The starting design is a 113-residue nanobody that sits against a largely helical face of a toxin from Phaeobacter.

Target sequence: MGQPDPLSLYLTPKAQSDLEEVWLYSVRTWGREQADLYLDTLEQVFETLCYLPELAREYTEISPAVRMHQTGQHVVIYQAQADHLAVIRILGVRQNWRGVIRALDA

Starting design: EVQLVESGGGVVQPGGSLRLSCVASRITYRIHAMAWYRQTPGNQRDWLATIYSSGRTNYADSVKGRFTVSRDNAKNTVYLQMNSLRPEDTALYYCRDILWDYWGQGTLVTVSS

Backbone model:
Amino acid sequence: MGQPDPLSLYLTPKAQSDLEEVWLYSVRTWGREQADLYLDTLEQVFETLCYLPELAREYTEISPAVRMHQTGQHVVIYQAQADHLAVIRILGVRQNWRGVIRALDA
Amino acid sequence: EVQLVESGGGVVQPGGSLRLSCVASRITYRIHAMAWYRQTPGNQRDWLATIYSSGRTNYADSVKGRFTVSRDNAKNTVYLQMNSLRPEDTALYYCRDILWDYWGQGTLVTVSS
Repeated sequence: MGQPDPLSLYLTPKAQSDLEEVWLYSVRTWGREQADLYLDTLEQVFETLCYLPELAREYTEISPAVRMHQTGQHVVIYQAQADHLAVIRILGVRQNWRGVIRALDA
Repeated sequence: EVQLVESGGGVVQPGGSLRLSCVASRITYRIHAMAWYRQTPGNQRDWLATIYSSGRTNYADSVKGRFTVSRDNAKNTVYLQMNSLRPEDTALYYCRDILWDYWGQGTLVTVSS
């Protein structure tokens, strides 16, 4: 037996909407080919987090706690759940992510 | 608008094999992480396997060693090779585009004598 089994990947509806916005912005800024490559990069981050769900520290200031992993120009907000990795949001590094995170607590 | 179409289901004897295909069409973007699920009546869909754009894979314990997922990016197609089939593998099998949450309509696999 090699590595432990990774968590299965799940994106919330809000995270999927975030990802669509990232893709659309990337297409407008860099063109389709580069946008697709950037999505490959984000997917590789998601894959890594599925193998190493505790890679980022927990932000316990909200309940339930989330983990935040910065990659390039975005922050991946996620939770490690029993059988899956839940990607909650994908936000720009300059966004008011604190305000967004507090909305999750509501 | 991605459209996913599964195929390759059918009736097979216990111990037999089947290969499922999932073709993505009408894609605005190329496919990324793809997964296979299955569902029996009255139950939730069970995750079976994921394959990433990199080709890296992971599997549910229930199918590990018997099922293999693969992909052909040139054809926007993913495959599920199912070996050593058992009656409990009887289900409707779905592929899913994980990032965008698109699902196919499913292909039926029946394992019986």

The binder's CDR1 and CDR2 loops meet an acidic stretch formed by target Asp40, Glu43 and Glu47, while CDR3 covers hydrophobic target residues including Leu19, Trp23 and Phe46. Numbering runs sequentially along each chain, not by an antibody scheme. All structures and binding effects described here are computed predictions, not laboratory measurements. Each variant is built on the running best, and its mutations are kept only if it improves on that design.

Arg56Glu changes a CDR2 arginine that forms a salt bridge with target Glu47 and hydrogen bonds with target Gln3 and Tyr51. In this variant, predicted recognition of the target is far poorer than in the starting design. No reliable pose emerges, but a carboxylate beside Glu47 would likely turn attraction into repulsion.

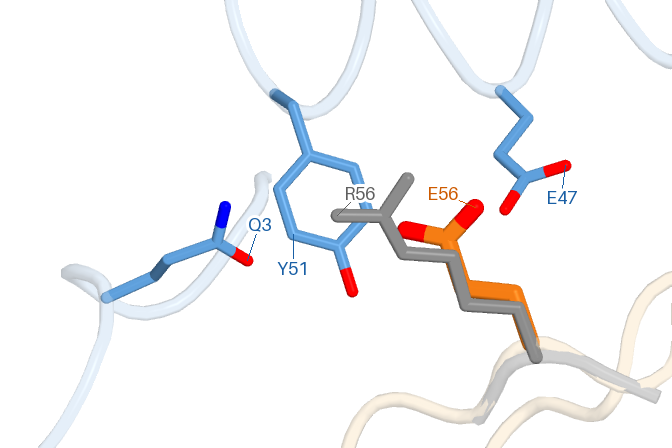
Arg56Glu is laid onto the earlier pose near target Gln3, Glu47 and Tyr51, with the old side chain gray, the new one orange and target residues blue. Each close-up shows one of several predicted models, with close polar atoms joined by dashes; the text follows the consensus of the predictions, so the two can differ.

Tyr52Trp enlarges a CDR2 ring that rests against target Glu43 and Glu47. The predicted affinity improves, and the variant becomes the running best. Tryptophan keeps those contacts and reaches target Leu9 and Cys50, so its broader ring probably buries more nonpolar surface.

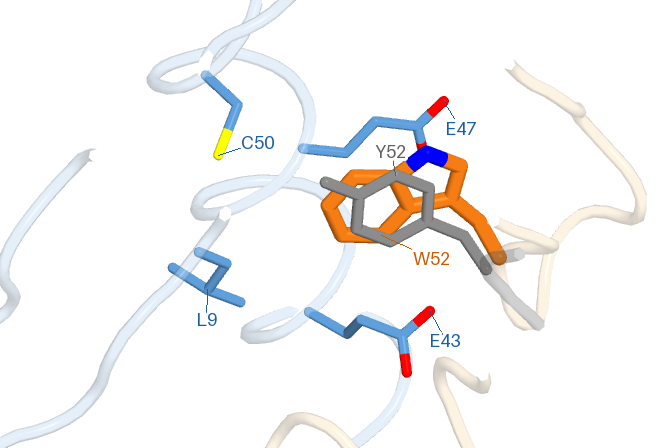
Tyr52Trp is shown with target Leu9, Glu43, Glu47 and Cys50.

Tyr29Asp replaces a CDR1 ring lying against target Trp23. The substitution reduces predicted affinity. Aspartate forms a salt bridge with target Arg32 but sits near the like charge of target Asp36, and binder Thr28 loses its backbone hydrogen bond to that arginine. These costs and the lost aromatic contact apparently outweigh the new ion pair.

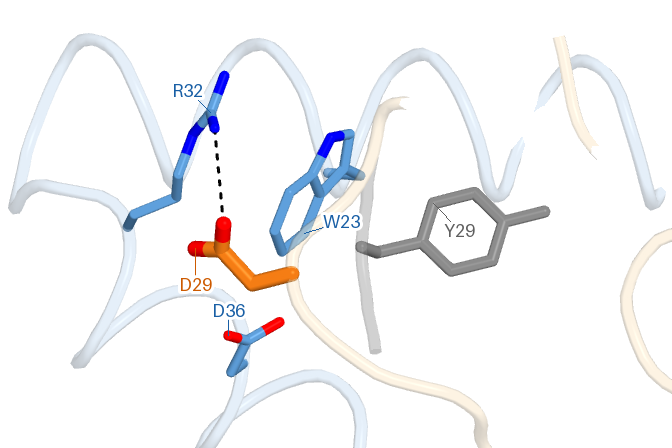
Tyr29Asp is shown with target Trp23, Arg32 and Asp36.

His32Arg alters a CDR1 histidine that touches target Leu39 and hydrogen bonds to target Asp40. The variant is modelled as an improved binder and is carried forward. The arginine pairs with target Asp36 and Asp40, hydrogen bonds to the Asp36 backbone and lies along Leu39 and Glu43, while binder Ser54 gains a hydrogen bond to target Glu47. A long, positive side chain seems well suited to this acidic helix.

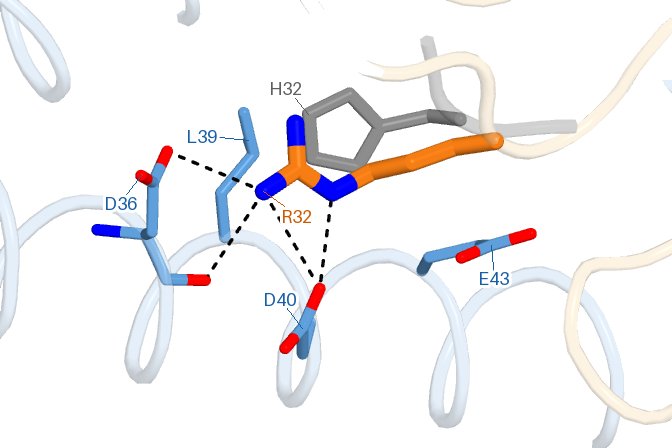
His32Arg is shown with target Asp36, Leu39, Asp40 and Glu43.

Arg32Gly with Trp52Phe removes that arginine from the target's aspartates and shrinks the ring that meets target Leu9, Glu43, Phe46, Glu47 and Cys50. Affinity is expected to sink far below that of the running best. The binder cannot be placed with confidence. Lost charge pairing and reduced packing may both contribute, but their shares cannot be separated.

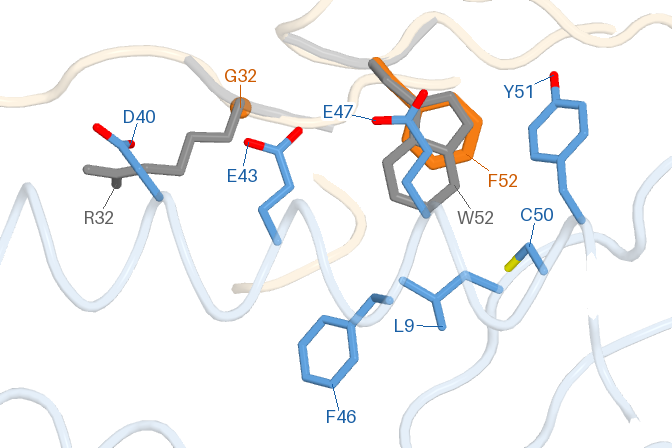
Arg32Gly and Trp52Phe are laid onto the earlier pose near target Leu9, Asp40, Glu43, Phe46, Glu47 and Cys50.

Arg96Ala trims a CDR3 residue that has no persistent contact with the target. With this mutation, the modelled association seems to hold, and the running best is unchanged. Alanine makes no lasting contact either, which likely explains the tolerance, although binder Asn58 gains a hydrogen bond to the backbone of target Pro6.

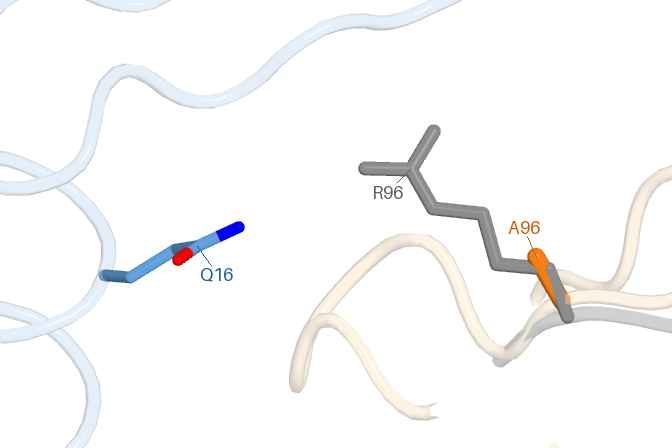
Arg96Ala is shown with target Gln16.

Trp52Lys puts a flexible, charged chain in place of the ring spanning target Leu9, Glu43, Phe46, Glu47 and Cys50. Predicted recognition is much poorer than in the running best. Lysine touches only Glu47, and other contacts disappear, including that of binder Trp100 with target Trp23. Despite the nearby glutamates, this site appears to need broad packing more than positive charge.

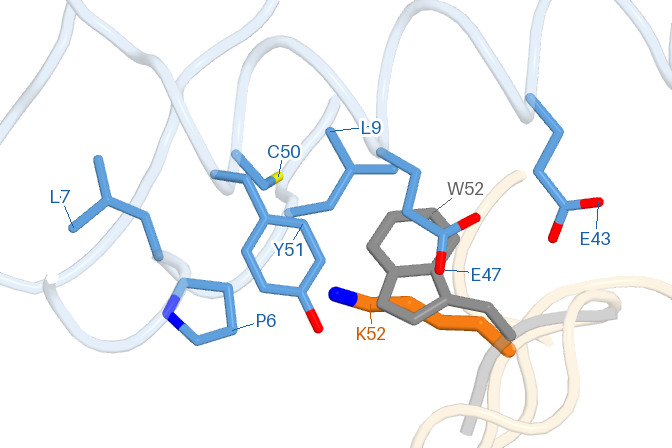
Trp52Lys is shown with target Pro6, Leu7, Leu9, Glu43, Glu47, Cys50 and Tyr51.

Ile98Val and Trp100Glu change CDR3, where the isoleucine touches target Leu9 and the tryptophan covers target Leu19, Glu20, Trp23 and Leu39. The computed affinity holds steady, and the pair is not kept. Valine retains Leu9 and adds a backbone hydrogen bond to target Gln16, while glutamate only grazes Gln16 and Leu39. Binder Asn58 also bonds to the backbone of target Leu7. Either the tryptophan contributes little or these gains offset its loss.

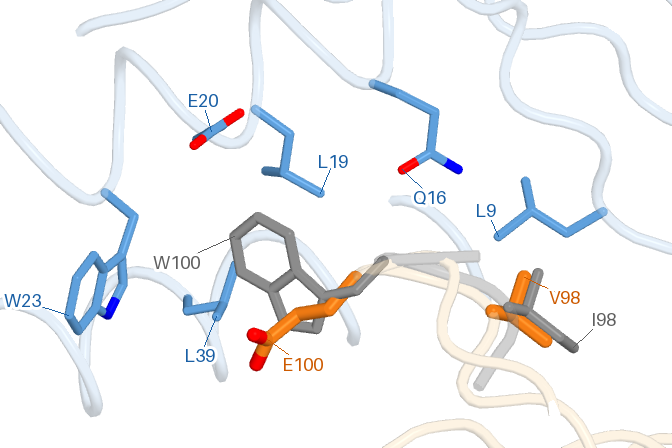
Ile98Val and Trp100Glu are shown with target Leu9, Gln16, Leu19, Glu20, Trp23 and Leu39.

Arg56Tyr and Asp101His replace the arginine lying against target Glu47 and Tyr51 and a CDR3 aspartate that just reaches target Gln16. Together they reduce predicted affinity. Histidine contacts target Leu11 and Gln16 and bonds to the Leu11 backbone, while tyrosine keeps only Tyr51. The lost salt bridge to Glu47 is a plausible cause, though neither mutation is tested alone.

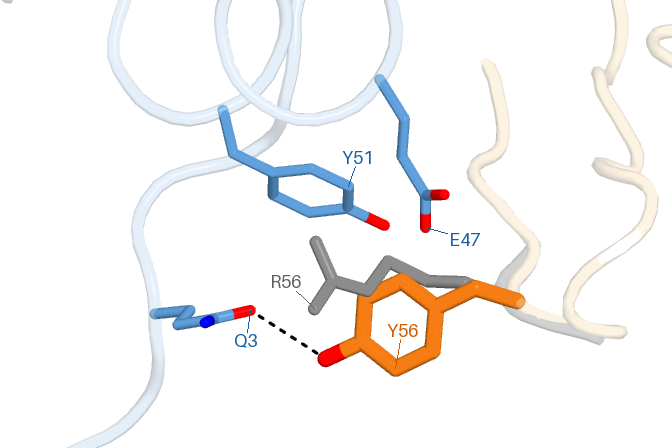
Arg56Tyr is shown with target Gln3, Glu47 and Tyr51.

Arg32Val and Ser53Tyr replace the binder arginine paired with target Asp36 and Asp40 and a CDR2 serine that hydrogen bonds to target Glu43. In the prediction, this variant behaves as a severely compromised binder. It has no dependable pose. Valine cannot form salt bridges and tyrosine may crowd Glu43, so either could be responsible.

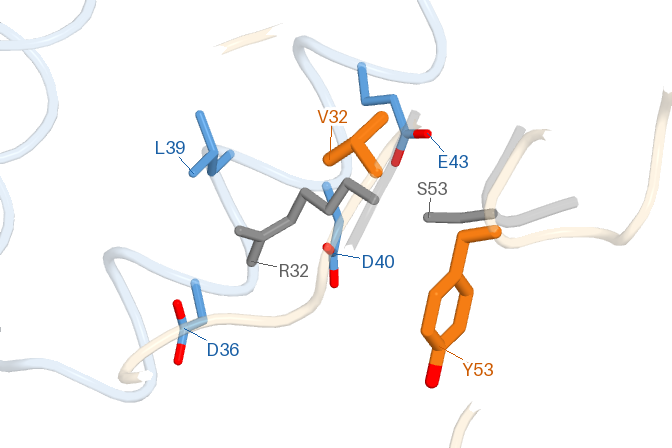
Arg32Val and Ser53Tyr are laid onto the earlier pose near target Asp36, Leu39, Asp40 and Glu43.

Ala33Leu and Asp101Glu enlarge a CDR1 alanine, which touches target Glu43 and bonds to it through the backbone, and lengthen the aspartate beside target Gln16. Predicted affinity rises above that of the running best, and both mutations are carried forward. Leucine keeps the backbone bond and takes over contact with target Leu9 from binder Trp52 and Ile98, while glutamate still only brushes Gln16. Better hydrophobic filling near Leu9 is a reasonable inference, but the gain belongs to the pair.

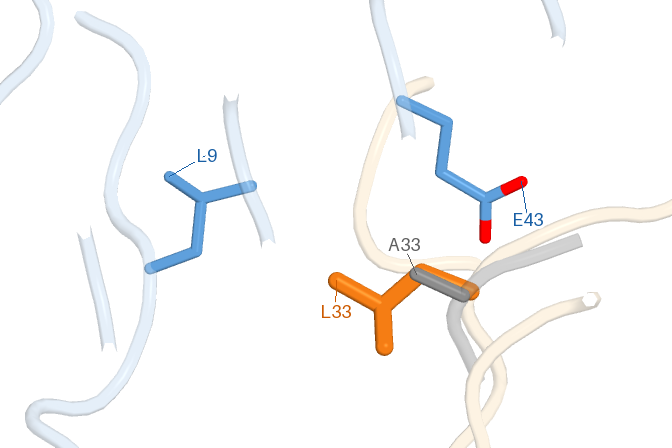
Ala33Leu is shown with target Leu9 and Glu43.

Ser53Gly changes a serine whose backbone and hydroxyl both bond to target Glu43. The modelled association appears unchanged, so serine stays. Glycine preserves the backbone bond, and binder Thr28 settles against target Arg32. The hydroxyl seems dispensable.

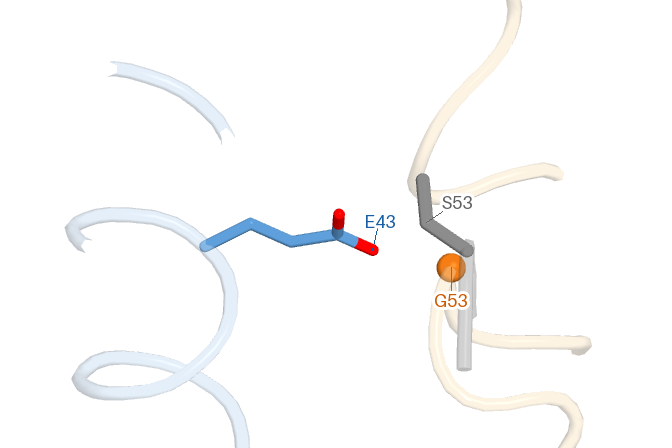
Ser53Gly is shown with target Glu43.

Thr28Gly strips the side chain from a CDR1 residue whose backbone bonds to target Arg32. Predicted recognition is about equal to that of the running best, which is retained. Glycine loses the bond and scarcely meets the arginine, suggesting that this contact matters little.

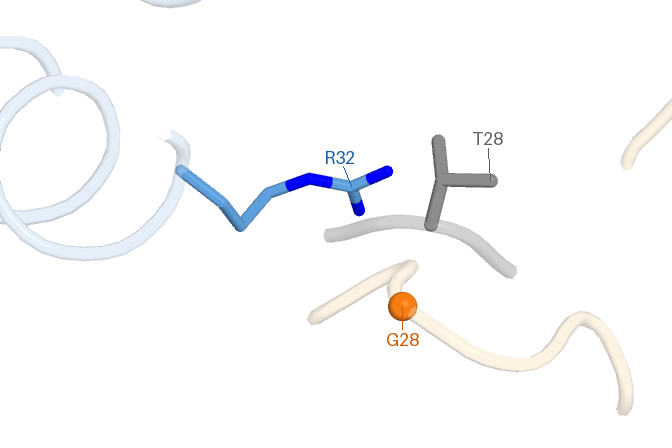
Thr28Gly is shown with target Arg32, the earlier binder laid onto the new pose.

Leu33Met swaps the branched side chain touching target Leu9 for a longer, unbranched one. The computed affinity declines sharply. Methionine contacts target Leu9 and Glu43 but lacks the backbone bond to Glu43. Binder Trp52 loses target Glu43 and Phe46, and binder Arg32 loses its bond to the target Asp36 backbone. Although new contacts form, including a salt bridge from that arginine to Glu43, methionine probably unsettles its neighbors.

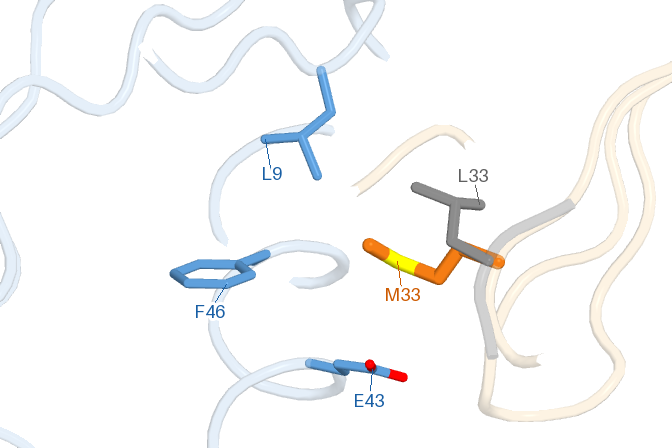
Leu33Met is shown with target Leu9, Glu43 and Phe46.

Arg32Lys keeps the positive charge of the binder residue engaging target Asp36, Leu39, Asp40 and Glu43. The substitution lowers predicted affinity. Lysine retains only the Asp40 salt bridge, though binder Trp52 regains target Leu9. Charge alone seems insufficient, likely because arginine's broad guanidinium group can span partners that a single amino group cannot.

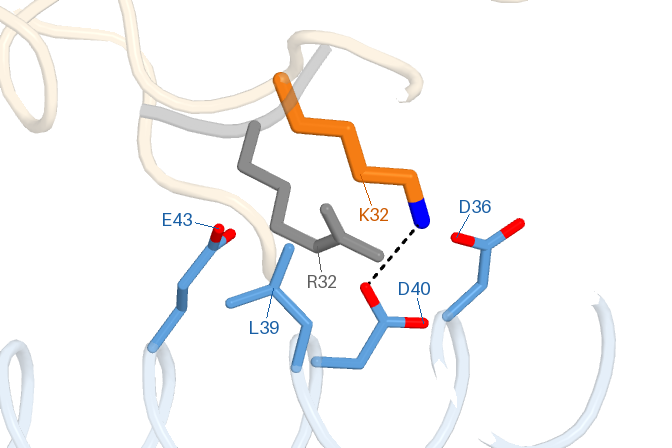
Arg32Lys is shown with target Asp36, Leu39, Asp40 and Glu43.

Leu33Gly and Arg56Tyr remove the leucine against target Leu9 and the arginine against target Glu47 and Tyr51. The variant is modelled as a much weaker binder. Glycine keeps just the backbone bond to target Glu43, and tyrosine touches Glu47 without pairing with its charge. The drop is larger than in the earlier Arg56Tyr variant, perhaps because glycine leaves a gap, but the two also differ at binder position 101.

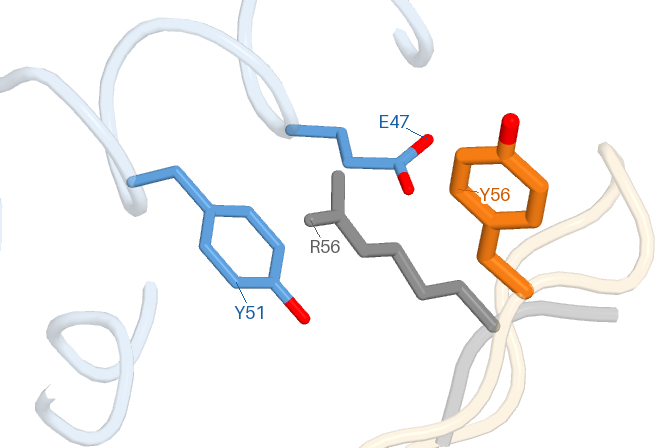
Arg56Tyr is shown with target Glu47 and Tyr51.

Leu33Ile moves the branch point of the side chain resting on target Leu9. Affinity is expected to fall below that of the running best. Isoleucine touches target Leu9 and Glu43 and keeps the backbone bond, and contacts are gained elsewhere, so the contacts do not explain the decline.

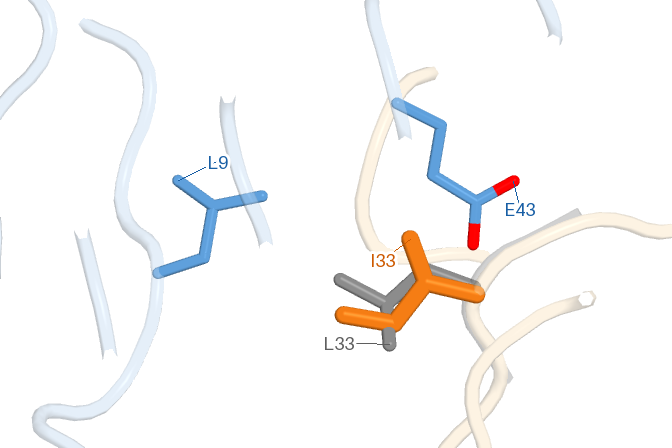
Leu33Ile is shown with target Leu9 and Glu43.

Trp52Asn puts a small polar residue where the ring meets target Glu43, Phe46, Glu47 and Cys50. The modelled association deteriorates greatly. Asparagine touches and hydrogen bonds to Glu47 alone, and binder Ser54 loses its own bond to that glutamate. As with lysine, a polar group apparently cannot replace the ring's surface.

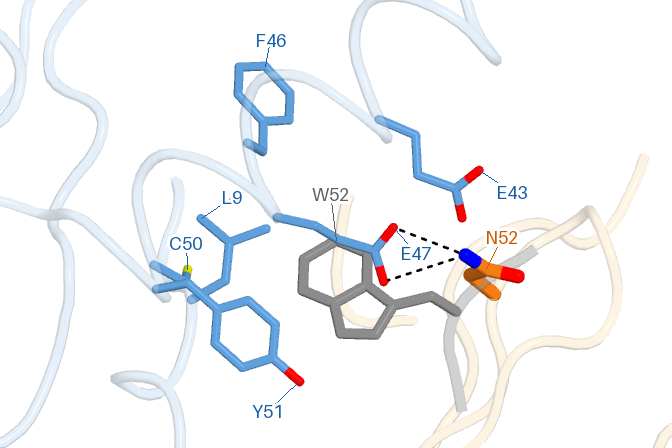
Trp52Asn is shown with target Leu9, Glu43, Phe46, Glu47, Cys50 and Tyr51.

Thr28Ser removes a methyl group from the threonine whose backbone bonds to target Arg32. Predicted recognition roughly matches that of the running best, so threonine stays. Serine bonds to the same arginine through its side chain, consistent with a tolerant position.

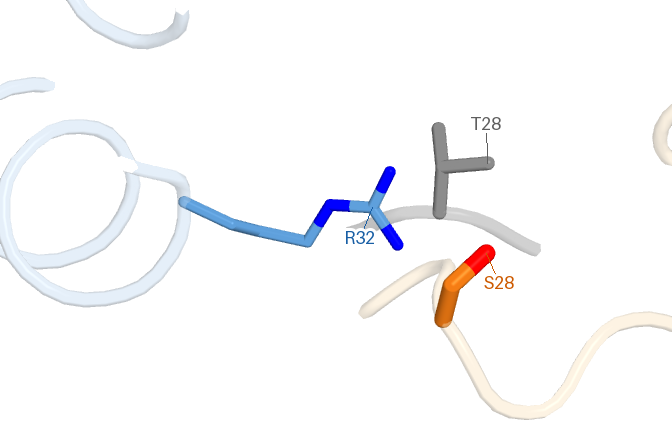
Thr28Ser is shown with target Arg32, the earlier binder laid onto the new pose.

The best design overall carries His32Arg, Ala33Leu, Tyr52Trp and Asp101Glu. It is predicted to bind far better than the starting design, and its interface is modelled with confidence.

Final design: EVQLVESGGGVVQPGGSLRLSCVASRITYRIRLMAWYRQTPGNQRDWLATIWSSGRTNYADSVKGRFTVSRDNAKNTVYLQMNSLRPEDTALYYCRDILWEYWGQGTLVTVSS

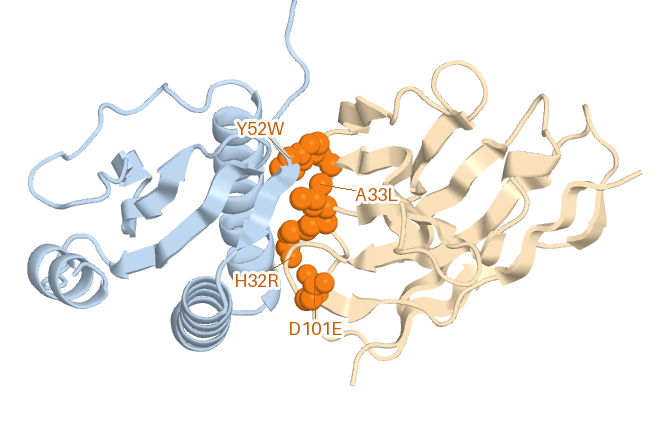
The final complex is shown with the target pale blue, the binder pale orange and the side chains that differ from the start as orange spheres.

Against this target, the predictions favor an interface carried by binder positions 32, 33, 52 and 56. Arginine at 32 pairs with target Asp36 and Asp40, and arginine at 56 pairs with target Glu47. Between them, position 52 calls for tryptophan's large ring against target Glu43, Phe46, Glu47 and Cys50. Position 33 favors leucine, which reaches target Leu9 while its backbone bonds to Glu43. Binder positions 28, 53 and 96 tolerate smaller residues, and 98 and 100 tolerate the paired change tried.

The predictions argue against acidic residues at binder positions 29 and 56, and against polar, nonaromatic ones at 52. Even conservative swaps are disfavored at the center of the interface, including lysine at 32 and isoleucine or methionine at 33, where shape appears to matter along with charge and hydrophobicity.